What a DUF2283 protein asks of an antibody

Our target today is a DUF2283 domain-containing protein from Ignisphaera, and the binder is an antibody Fv.
Target sequence: MSGVKLMDEGNEEYVVDLKSLGNAKIIYNSVTDTLHIIIDEGEADKAMLLENNIVVRIRNGRVIEIGIPDITKIIQE
Starting binder, heavy (H) and light (L) chains: VH: QVQLKESGPGLVAPSQSLSITCTVSGFSLSNYFIHWVRQPPGKGLEWLGVIQSSGSTAYNSALMSRLSINRDNSKSQVFLKLNSLQTDDTAIYYCARSSRSDFTILDYWGQGTLVTVSA VL: DIQMTQSPASLSASVGETVTITCRASENVYSDLAWYQHKQGKSPQLLVYNARKLEEGVPSRFSGSGSGTQFSLKINSLQPEDFGSYYCQHSYVPQFTFGGGTKLEIK

Predicted structure:
């Protein structure tokens, strides 16, 4: 199973499963202006906030969701 | 001992700016995020924003035009600035920390500092 | 923004009773919900995180349940030190929002 590792500034490693990305559910939530990339539906046991305010939700060391807030502001005006 | 302590002006006039300092001890500020939360008299808790260990920030959308948060890791301090004060900005202001690995959990809080906005 | 509706706003109970406080989110917040206790003159204290996980040092008479949009905090066998205010808080992207609070008073 191939995977891509995501590291925070504290050097913790988290795995993004590339096969699971192909099946990810992509949802735009207009209430929060957030693009959600849902790799695995379920409960996270922790959440990381990246420097660009992208939220990464993790279960058992694996990334299960990536949230990109303010998506309409990131996309060219 | 993990400790956070807020230091603020007490009384401030409307239209001026509020500055509050959060001084931490017992942990390295460079490894943690600091959040600001306030409680107006007789009301509930209101989250204001967070500053990451890197200095990146996110703010409560209702306040973001007036609010800034900065940090000085070498002094173990985080600073809240709120501009264009109104009387409804009267509140107890708290700082609280969260870790990089789970920014959603506010495990330690300061004692709070009361700021009254009044002419 | 995701809204948090907390009920009841106030609750009277006797020592030894069991109480339940509820919190509803306007959008799915999965399990990204915490419960805080706030006693007068004190700073808030984390009780429960990830909807159901008890923070270290918190008595086992506290428990959290729920996921998605409906959550509860249960306090079994109330003690005198449990009276005060309780807040739920979601931390689902991109925001941290507290519920309106529940004031738990001695009957």
């Amino acid at each position: 199973m191939s995977g891509v590792k995501l590291m925070d500034e504290g050097n913790e490693e988290y795995v993004v499963d590339l096969k699971s990305l192909g099946n990810a559910k992509i949802i735009y939530n207009s209430v929060t202006d957030t693009l959600h990339i849902i790799i695995d539906e379920g409960e996270a046991d922790k959440a990381m906030l990246l420097e660009n305010n992208i939220v990464v939700r993790i279960r058992n060391g694996r990334v299960i969701e990536i949230g990109i807030p303010d998506i309409t502001k990131i996309i060219q005006e | 001992q993990v400790q956070l302590k807020e230091s603020g002006p007490g009384l401030v006039a409307p239209s001026q700016s509020l500055s509050i300092t959060c001084t931490v001890s017992g942990f390295s500020l460079s490894n943690y995020f600091i959040h600001w939360v306030r409680q107006p008299p007789g009301k509930g808790l209101e989250w204001l924003g967070v500053i990451q260990s890197s200095g990146s920030t996110a703010y409560n959308s209702a306040l973001m035009s007036r609010l800034s948060i900065n940090r000085d890791n070498s002094k173990s301090q985080v600073f809240l600035k709120l501009n264009s004060l109104q009387t409804d900005d009267t509140a107890i202001y708290y700082c609280a920390r969260s870790s990089r690995s789970d920014f959603t959990i506010l495990d330690y809080w300061g004692q709070g500092t009361l700021v009254t906005v009044s002419a | 923004d995701i809204q948090m509706t907390q009920s009841p706003a106030s609750l009277s109970a006797s020592v030894g009773e069991t109480v339940t406080i509820t919190c509803r989110a306007s959008e799915n917040v999965y399990s990204d919900l915490a419960w805080y206790q706030h006693k007068q003159g004190k700073s808030p204290q984390l009780l429960v995180y990830n909807a159901r996980k008890l923070e270290e040092g918190v008595p086992s008479r506290f428990s959290g349940s729920g996921s998605g949009t409906q959550f509860s905090l249960k306090i079994n066998s109330l003690q005198p030190e449990d009276f005060g205010s309780y807040y739920c808080q979601h931390s689902y992207v991109p925001q941290f929002t507290f519920g309106g609070g529940t004031k738990l008073e001695i009957k």
Everything I show, structures and effects alike, is computed rather than measured in an experiment.

The first mutant is L:P94Y + L:Q95P, in the third light-chain loop, CDR-L3; residues are simply counted along each chain. In the starting design, our first baseline, L:Pro94 packs against Pro69 of the target, while L:Gln95 has no steady contact. The consequence for complex formation with the target: a large predicted loss. The baseline stays. The model no longer places either new residue with confidence, so there are no new contacts to read. Moving a proline and adding a bulky ring may disturb the loop, but the pair can't tell us which mutation does the harm.

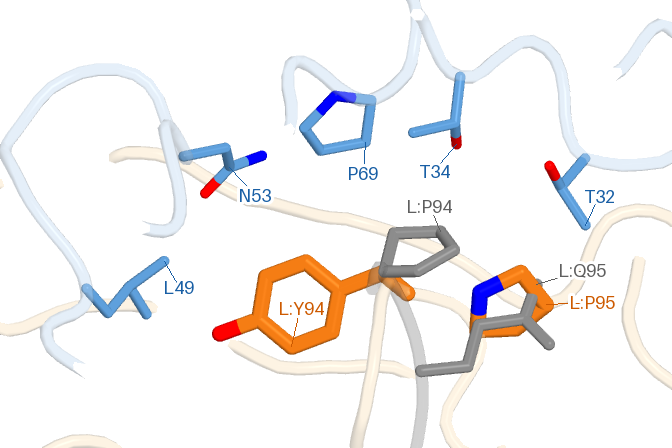
Close-up of L:P94Y + L:Q95P, old side chains gray, new ones orange, and target residues Thr32, Thr34, Leu49, Asn53 and Pro69 blue. Each close-up shows one of several predicted models, with close polar atoms joined by dashes; only those that persist from model to model count as bonds in the text.

Next, the binder is changed by L:S31D + L:Y92A. L:Ser31, in CDR-L1, hydrogen-bonds to target Glu43 and packs on it. L:Tyr92, in CDR-L3, hydrogen-bonds to target His36 and Glu65, and packs on both and on Arg57. What follows for binding is, by prediction, severe impairment, and the baseline stays. Neither new residue has a trustworthy position. Two plausible costs arrive together: an acidic Asp facing the acidic Glu43, and an Ala too small to replace the tyrosine. We can't apportion the blame.

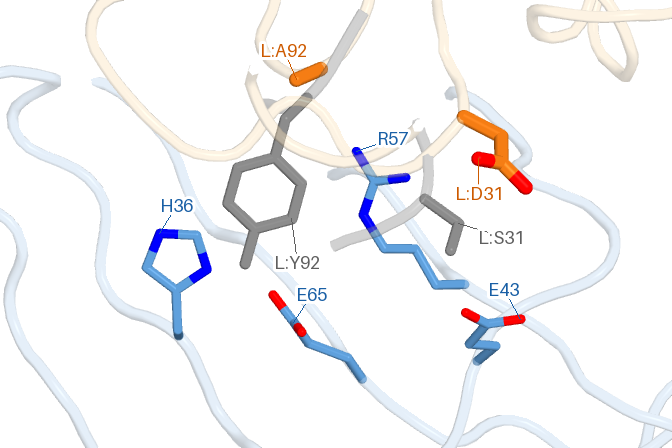
Close-up of L:S31D + L:Y92A, with target residues His36, Glu43, Arg57 and Glu65.

Now a single mutation in CDR-H3, H:F103L. H:Phe103 lies over a greasy patch of the target, packing on Ala47, Met48, Leu49 and Val55, and its backbone hydrogen-bonds with the backbone of Ala47. Relative to the baseline, H:F103L is predicted to weaken the association with the target, and by a large margin. The baseline stays. The leucine has no reliable placement. It is still hydrophobic, so grease alone is apparently not enough; the likely loss is the broad, flat aromatic ring.

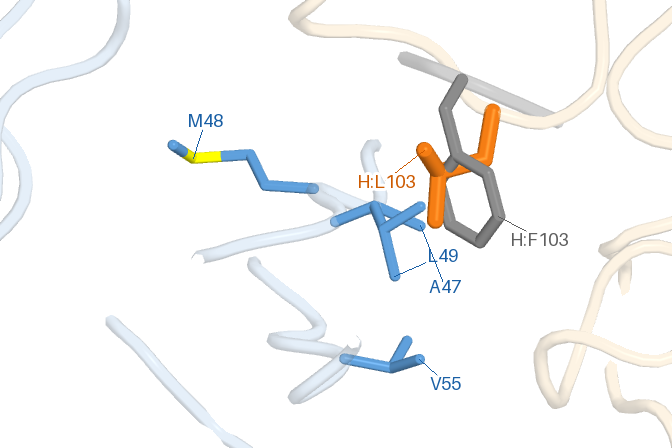
Close-up of H:F103L, with target residues Ala47, Met48, Leu49 and Val55.

Back to CDR-L3 for L:Y92F. As we saw, L:Tyr92 hydrogen-bonds to target His36 and Glu65 and packs on His36, Arg57 and Glu65. This mutation keeps the ring and removes only the hydroxyl. Its consequence for complex formation: a plain predicted loss, so the baseline stays. The phenylalanine isn't confidently positioned either. Since the hydroxyl is all that goes, its polar contacts probably matter here, and the ring cannot stand in for them.

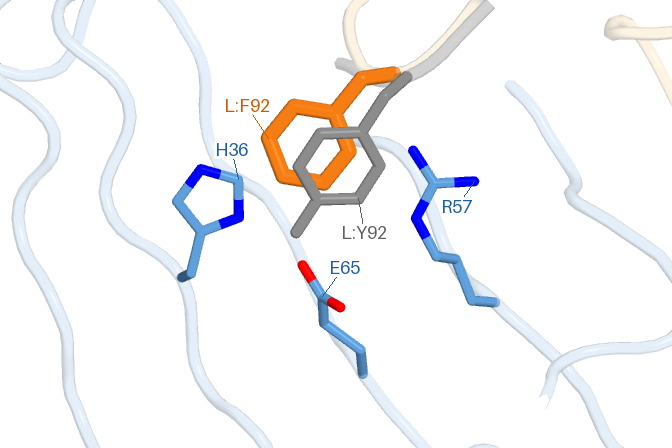
Close-up of L:Y92F, with target residues His36, Arg57 and Glu65.

The binder is then changed by L:S31N + L:D32E, neighbors in CDR-L1. L:Ser31 hydrogen-bonds to target Glu43 and packs on it; L:Asp32 forms a salt bridge with target Arg57. What follows for binding is a predicted enhancement, and a clear one. This mutant becomes the new baseline. L:Asn31 still packs on Glu43, but its side chain now hydrogen-bonds to the backbone of Ala44. L:Glu32 keeps the salt bridge with Arg57. Nearby, L:Tyr30 gains a hydrogen bond to target Glu41 and packs on Glu41 and Gly42, while H:Ser56 loses its packing on Glu51. The longer polar side chains may simply reach further, though the two mutations share the credit.

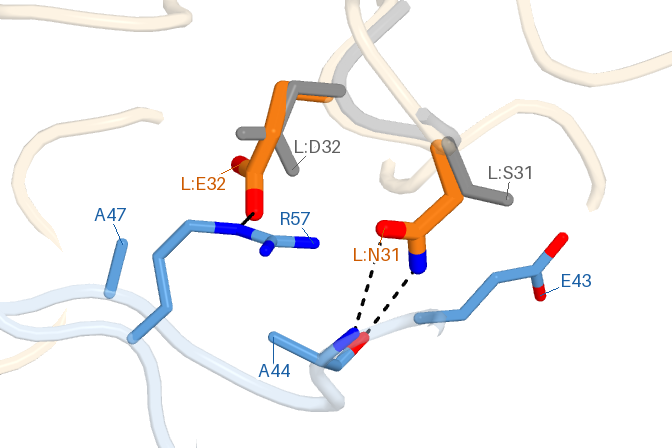
Close-up of L:S31N + L:D32E, with target residues Glu43, Ala44, Ala47 and Arg57.

On the heavy chain, we take H:F33N + H:D102E. H:Phe33, in CDR-H1, packs on target Leu49. H:Asp102, in CDR-H3, only grazes Ala47 in this baseline. Relative to that baseline, the pair is not predicted to alter the association with the target, and the baseline stays. H:Asn33 finds no steady partner, and H:Glu102 lightly touches Lys46 and Ala47. L:Asn50 also loses its hydrogen bond to the backbone of Asp45. Glutamate preserves the negative charge near Lys46, which may help the pair break even, but a small cost at one position could be hidden by the other.

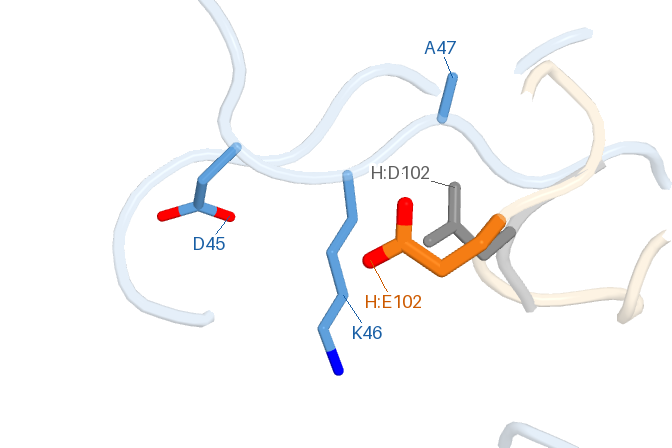
Close-up of H:D102E, with target residues Asp45, Lys46 and Ala47.

In CDR-L2 we have L:R52K. L:Arg52 makes a salt bridge with target Glu43. The mutation's consequence for complex formation is no predicted difference, and the baseline stays. L:Lys52 makes only slight contact with Glu43, so the salt bridge is gone from the model. The positive charge remains near an acidic residue, though, and that may be enough.

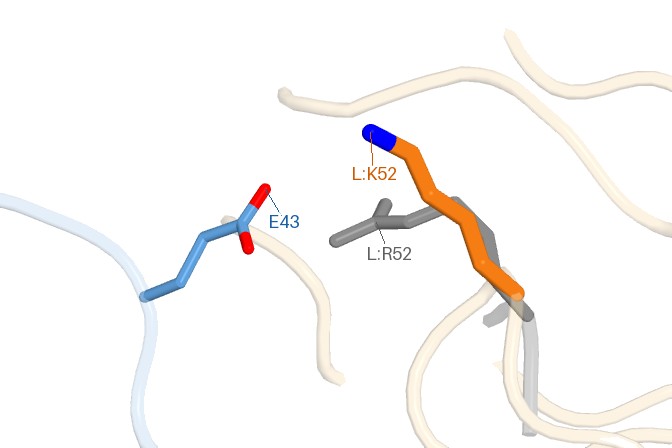
Close-up of L:R52K, with target residue Glu43.

The binder is next changed by H:T57M, in CDR-H2. H:Thr57 hydrogen-bonds to target Asn53 through its backbone. What follows for binding is no net effect, as far as the model can tell, and the baseline stays. H:Met57 makes the same backbone bond. That fits a position where the contact doesn't depend on the side chain.

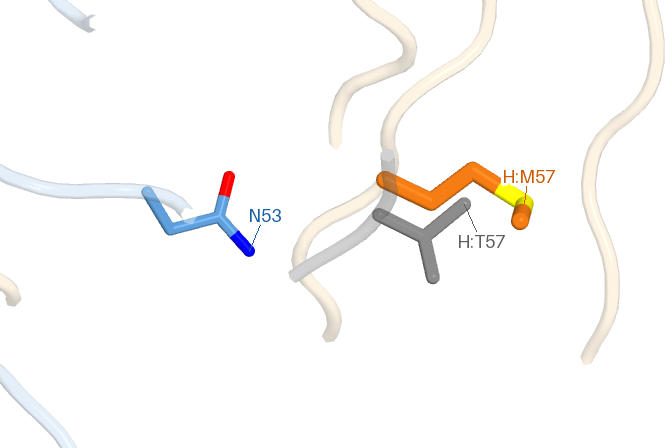
Close-up of H:T57M, with target residue Asn53.

Also in CDR-H2 is H:Q52H. H:Gln52 packs on target Leu49 and hydrogen-bonds to Asn53 and to the backbone of Leu50. Relative to the baseline, the predicted association with the target is unaltered, so the baseline stays. H:His52 keeps the packing on Leu49 and the bond to Asn53, and adds packing on Asn53. It gives up the bond to Leu50, and H:Ser54 loses its packing on Glu51. Histidine is also polar, which probably lets it cover most of the glutamine's role.

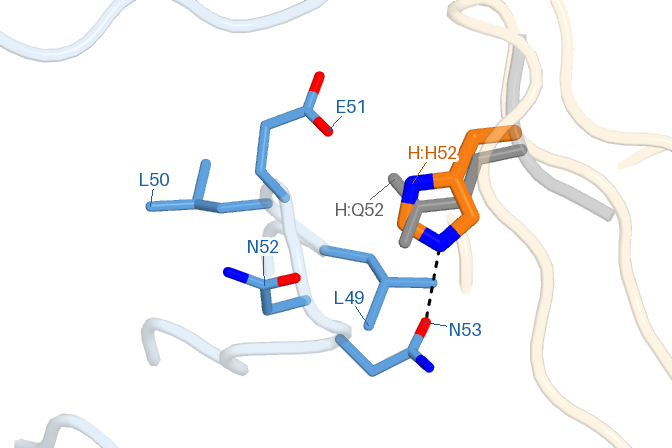
Close-up of H:Q52H, with target residues Leu49, Leu50, Glu51, Asn52 and Asn53.

Nearby comes H:S56Q. The side chain of H:Ser56 hydrogen-bonds to the backbone of target Glu51. The consequence for complex formation: no difference, by prediction, and the baseline stays. H:Gln56 only skims Glu51, Asn52 and Asn53, and H:Ser54 again loses its packing on Glu51. The serine's hydrogen bond is apparently worth little, or the longer side chain's light contacts make up for it.

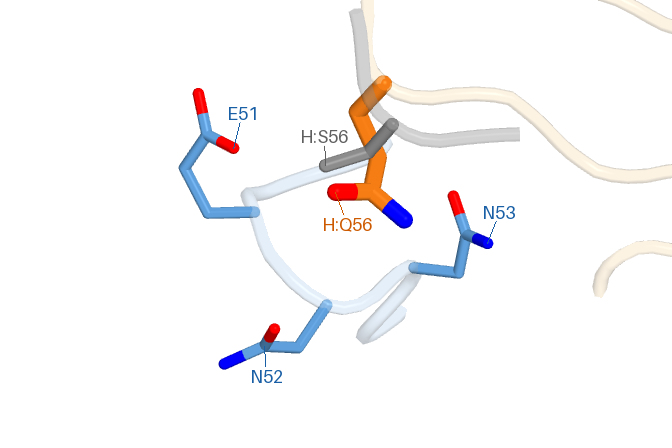
Close-up of H:S56Q, with target residues Glu51, Asn52 and Asn53.

On the light chain, the binder is changed by L:E27R + L:N50I. L:Glu27, in CDR-L1, hydrogen-bonds to target Asn29 and packs on Val31. L:Asn50, in CDR-L2, hydrogen-bonds to the backbone of Asp45. What follows for binding is a severe predicted impairment, and the baseline stays. L:Arg27 still packs on Val31 but loses Asn29. L:Ile50 packs on Asp45, a greasy side chain against a charged one. L:Tyr30 also lets go of Glu41. The bond from L:Asn50 disappeared in the H:F33N + H:D102E mutant too, without a net penalty, so its loss alone is a poor explanation. The pair leaves the culprit open.

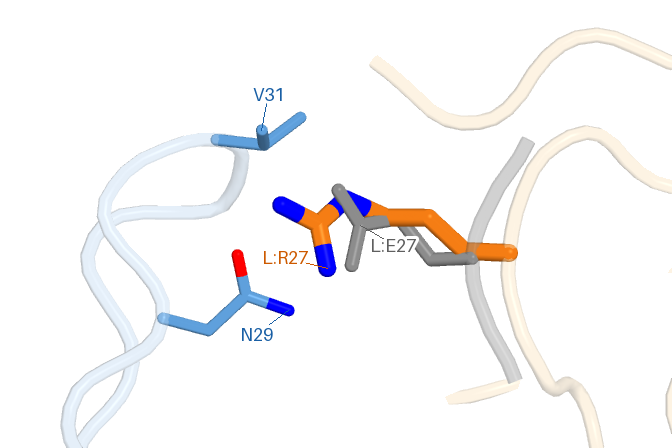
Close-up of L:E27R, with target residues Asn29 and Val31.

The next mutant spans both chains: H:D102Y + L:N31T. H:Asp102 grazes target Ala47; L:Asn31 packs on Glu43 and hydrogen-bonds to the backbone of Ala44. Relative to the baseline, the pair is predicted to weaken the association with the target, plainly though not drastically. The baseline stays. H:Tyr102 packs on Lys46, and L:Thr31 keeps Glu43 but loses Ala44. Some contacts appear elsewhere, while L:Glu27 loses Asn29 and L:Tyr30 loses Glu41. One possible cost is the missing negative charge near Lys46, but the contacts don't settle it.

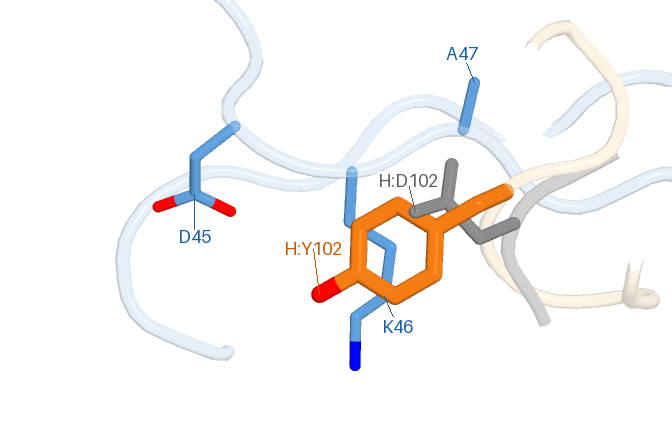
Close-up of H:D102Y, with target residues Asp45, Lys46 and Ala47.

We return to CDR-H2 with H:S56G + H:T57Y. H:Ser56 hydrogen-bonds to the backbone of target Glu51, and the backbone of H:Thr57 bonds to Asn53. The consequence for complex formation is again computed: no difference. The baseline stays. H:Gly56 just brushes Glu51, while H:Tyr57 keeps the backbone bond to Asn53. As with methionine, that bond survives a very different side chain, which probably explains part of the tolerance.

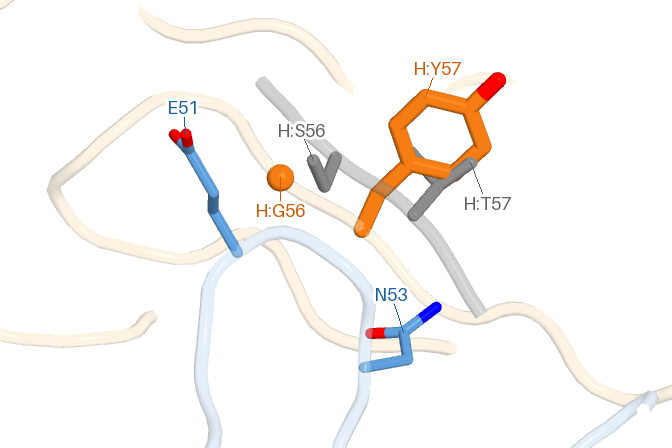
Close-up of H:S56G + H:T57Y, with target residues Glu51 and Asn53.

The binder is now changed by L:Y92R. L:Tyr92 still hydrogen-bonds to target His36 and Glu65 and packs on both and on Arg57. What follows for binding is no net effect in the prediction, and the baseline stays. L:Arg92 forms a salt bridge with Glu65, packs on Arg57 and hydrogen-bonds to it through its backbone. It also sits near Arg57's like charge. The attraction to Glu65 probably offsets that repulsion and the lost tyrosine contacts.

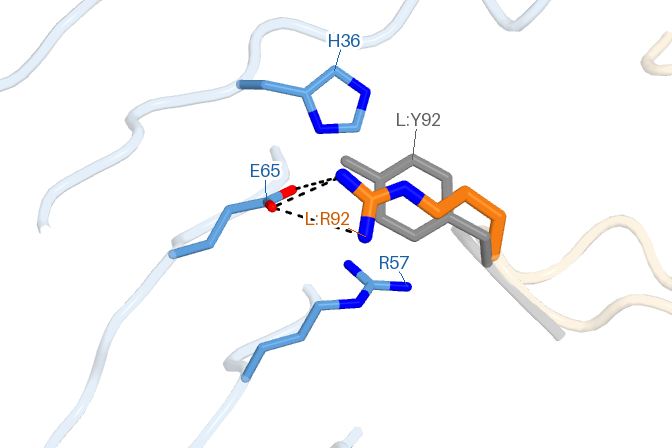
Close-up of L:Y92R, with target residues His36, Arg57 and Glu65.

In CDR-L1 we try L:Y30R + L:N31S. L:Tyr30 hydrogen-bonds to target Glu41 and packs on Glu41, Gly42 and Arg57; L:Asn31 packs on Glu43 and bonds to the backbone of Ala44. Relative to the baseline, this pair is not predicted to change the association with the target, and the baseline stays. L:Arg30 makes a salt bridge with Glu65, and L:Ser31 hydrogen-bonds to Glu43 and packs on it. One set of polar contacts seems to replace another.

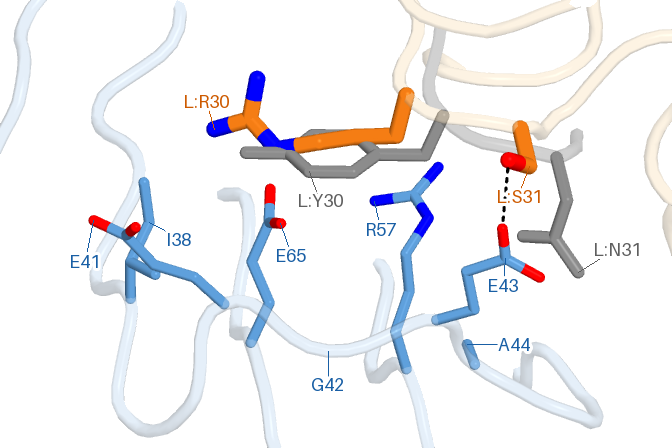
Close-up of L:Y30R + L:N31S, with target residues Ile38, Glu41, Gly42, Glu43, Ala44, Arg57 and Glu65.

Finally, in CDR-H3, H:R100K. H:Arg100 brushes past several target residues, Met7, Asp8, Glu9, Ala47, Met48 and Leu49, without settling on any. The consequence for complex formation is a clear predicted gain, and this mutant becomes the baseline. H:Lys100 packs on Glu9, and L:Val93 gains packing on Thr32, while H:Ser101 loses Asp8. The positive charge is kept, so charge alone doesn't explain the gain; a slimmer side chain settling beside an acidic residue may.

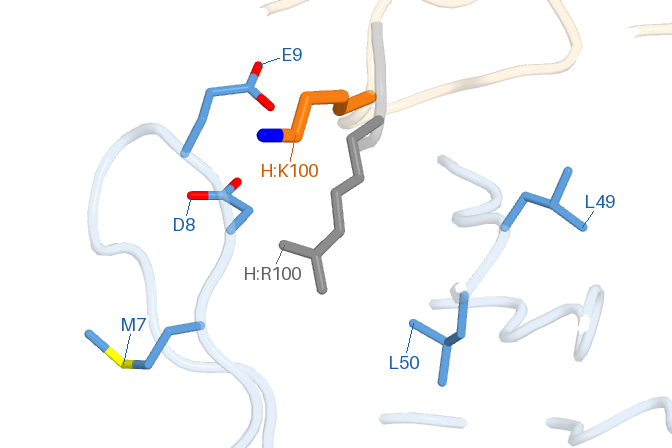
Close-up of H:R100K, with target residues Met7, Asp8, Glu9, Leu49 and Leu50.

That last mutant is the overall best, carrying L:S31N + L:D32E + H:R100K, and it is predicted to bind far better than the start.
Final binder, heavy and light chains: VH: QVQLKESGPGLVAPSQSLSITCTVSGFSLSNYFIHWVRQPPGKGLEWLGVIQSSGSTAYNSALMSRLSINRDNSKSQVFLKLNSLQTDDTAIYYCARSSKSDFTILDYWGQGTLVTVSA VL: DIQMTQSPASLSASVGETVTITCRASENVYNELAWYQHKQGKSPQLLVYNARKLEEGVPSRFSGSGSGTQFSLKINSLQPEDFGSYYCQHSYVPQFTFGGGTKLEIK

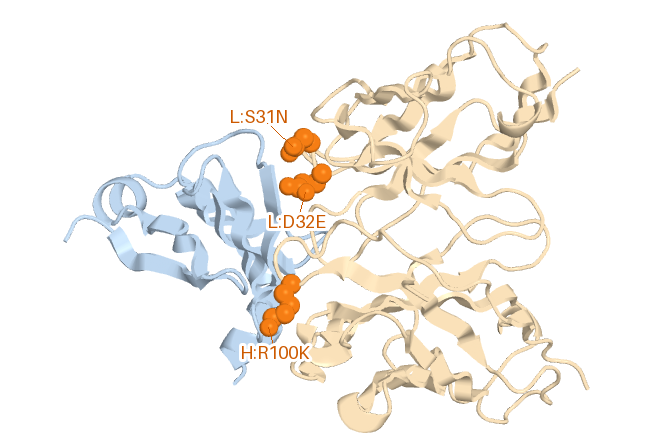
The whole final complex, target pale blue and binder pale orange, with the side chains that differ from the start as orange spheres.

So what does this target want? The predictions favor an aromatic Phe at H:103, over the patch from Ala47 to Val55; leucine is not enough. At L:92 they favor a side chain that can engage Glu65 through polar or charged contact: Tyr or Arg serves, Phe does not. At L:32 an acid suits Arg57, and at L:31 a small polar residue suits the stretch around Glu43, with Asn in the best design. Asp and Thr at L:31 appear only in losing pairs, so the doubt there remains. At H:100, Lys beside Glu9 is favored over Arg.

An acid at H:102, near Lys46, looks the safer choice, though Tyr was tested only in a pair. It also seems prudent to leave L:Glu27, L:Asn50, L:Pro94 and L:Gln95 alone, since paired changes there are predicted to cost a great deal. H:52, H:56 and H:57 look tolerant, and L:52 accepts Lys for Arg. Those are places to adjust other properties, not where the predictions find better binding.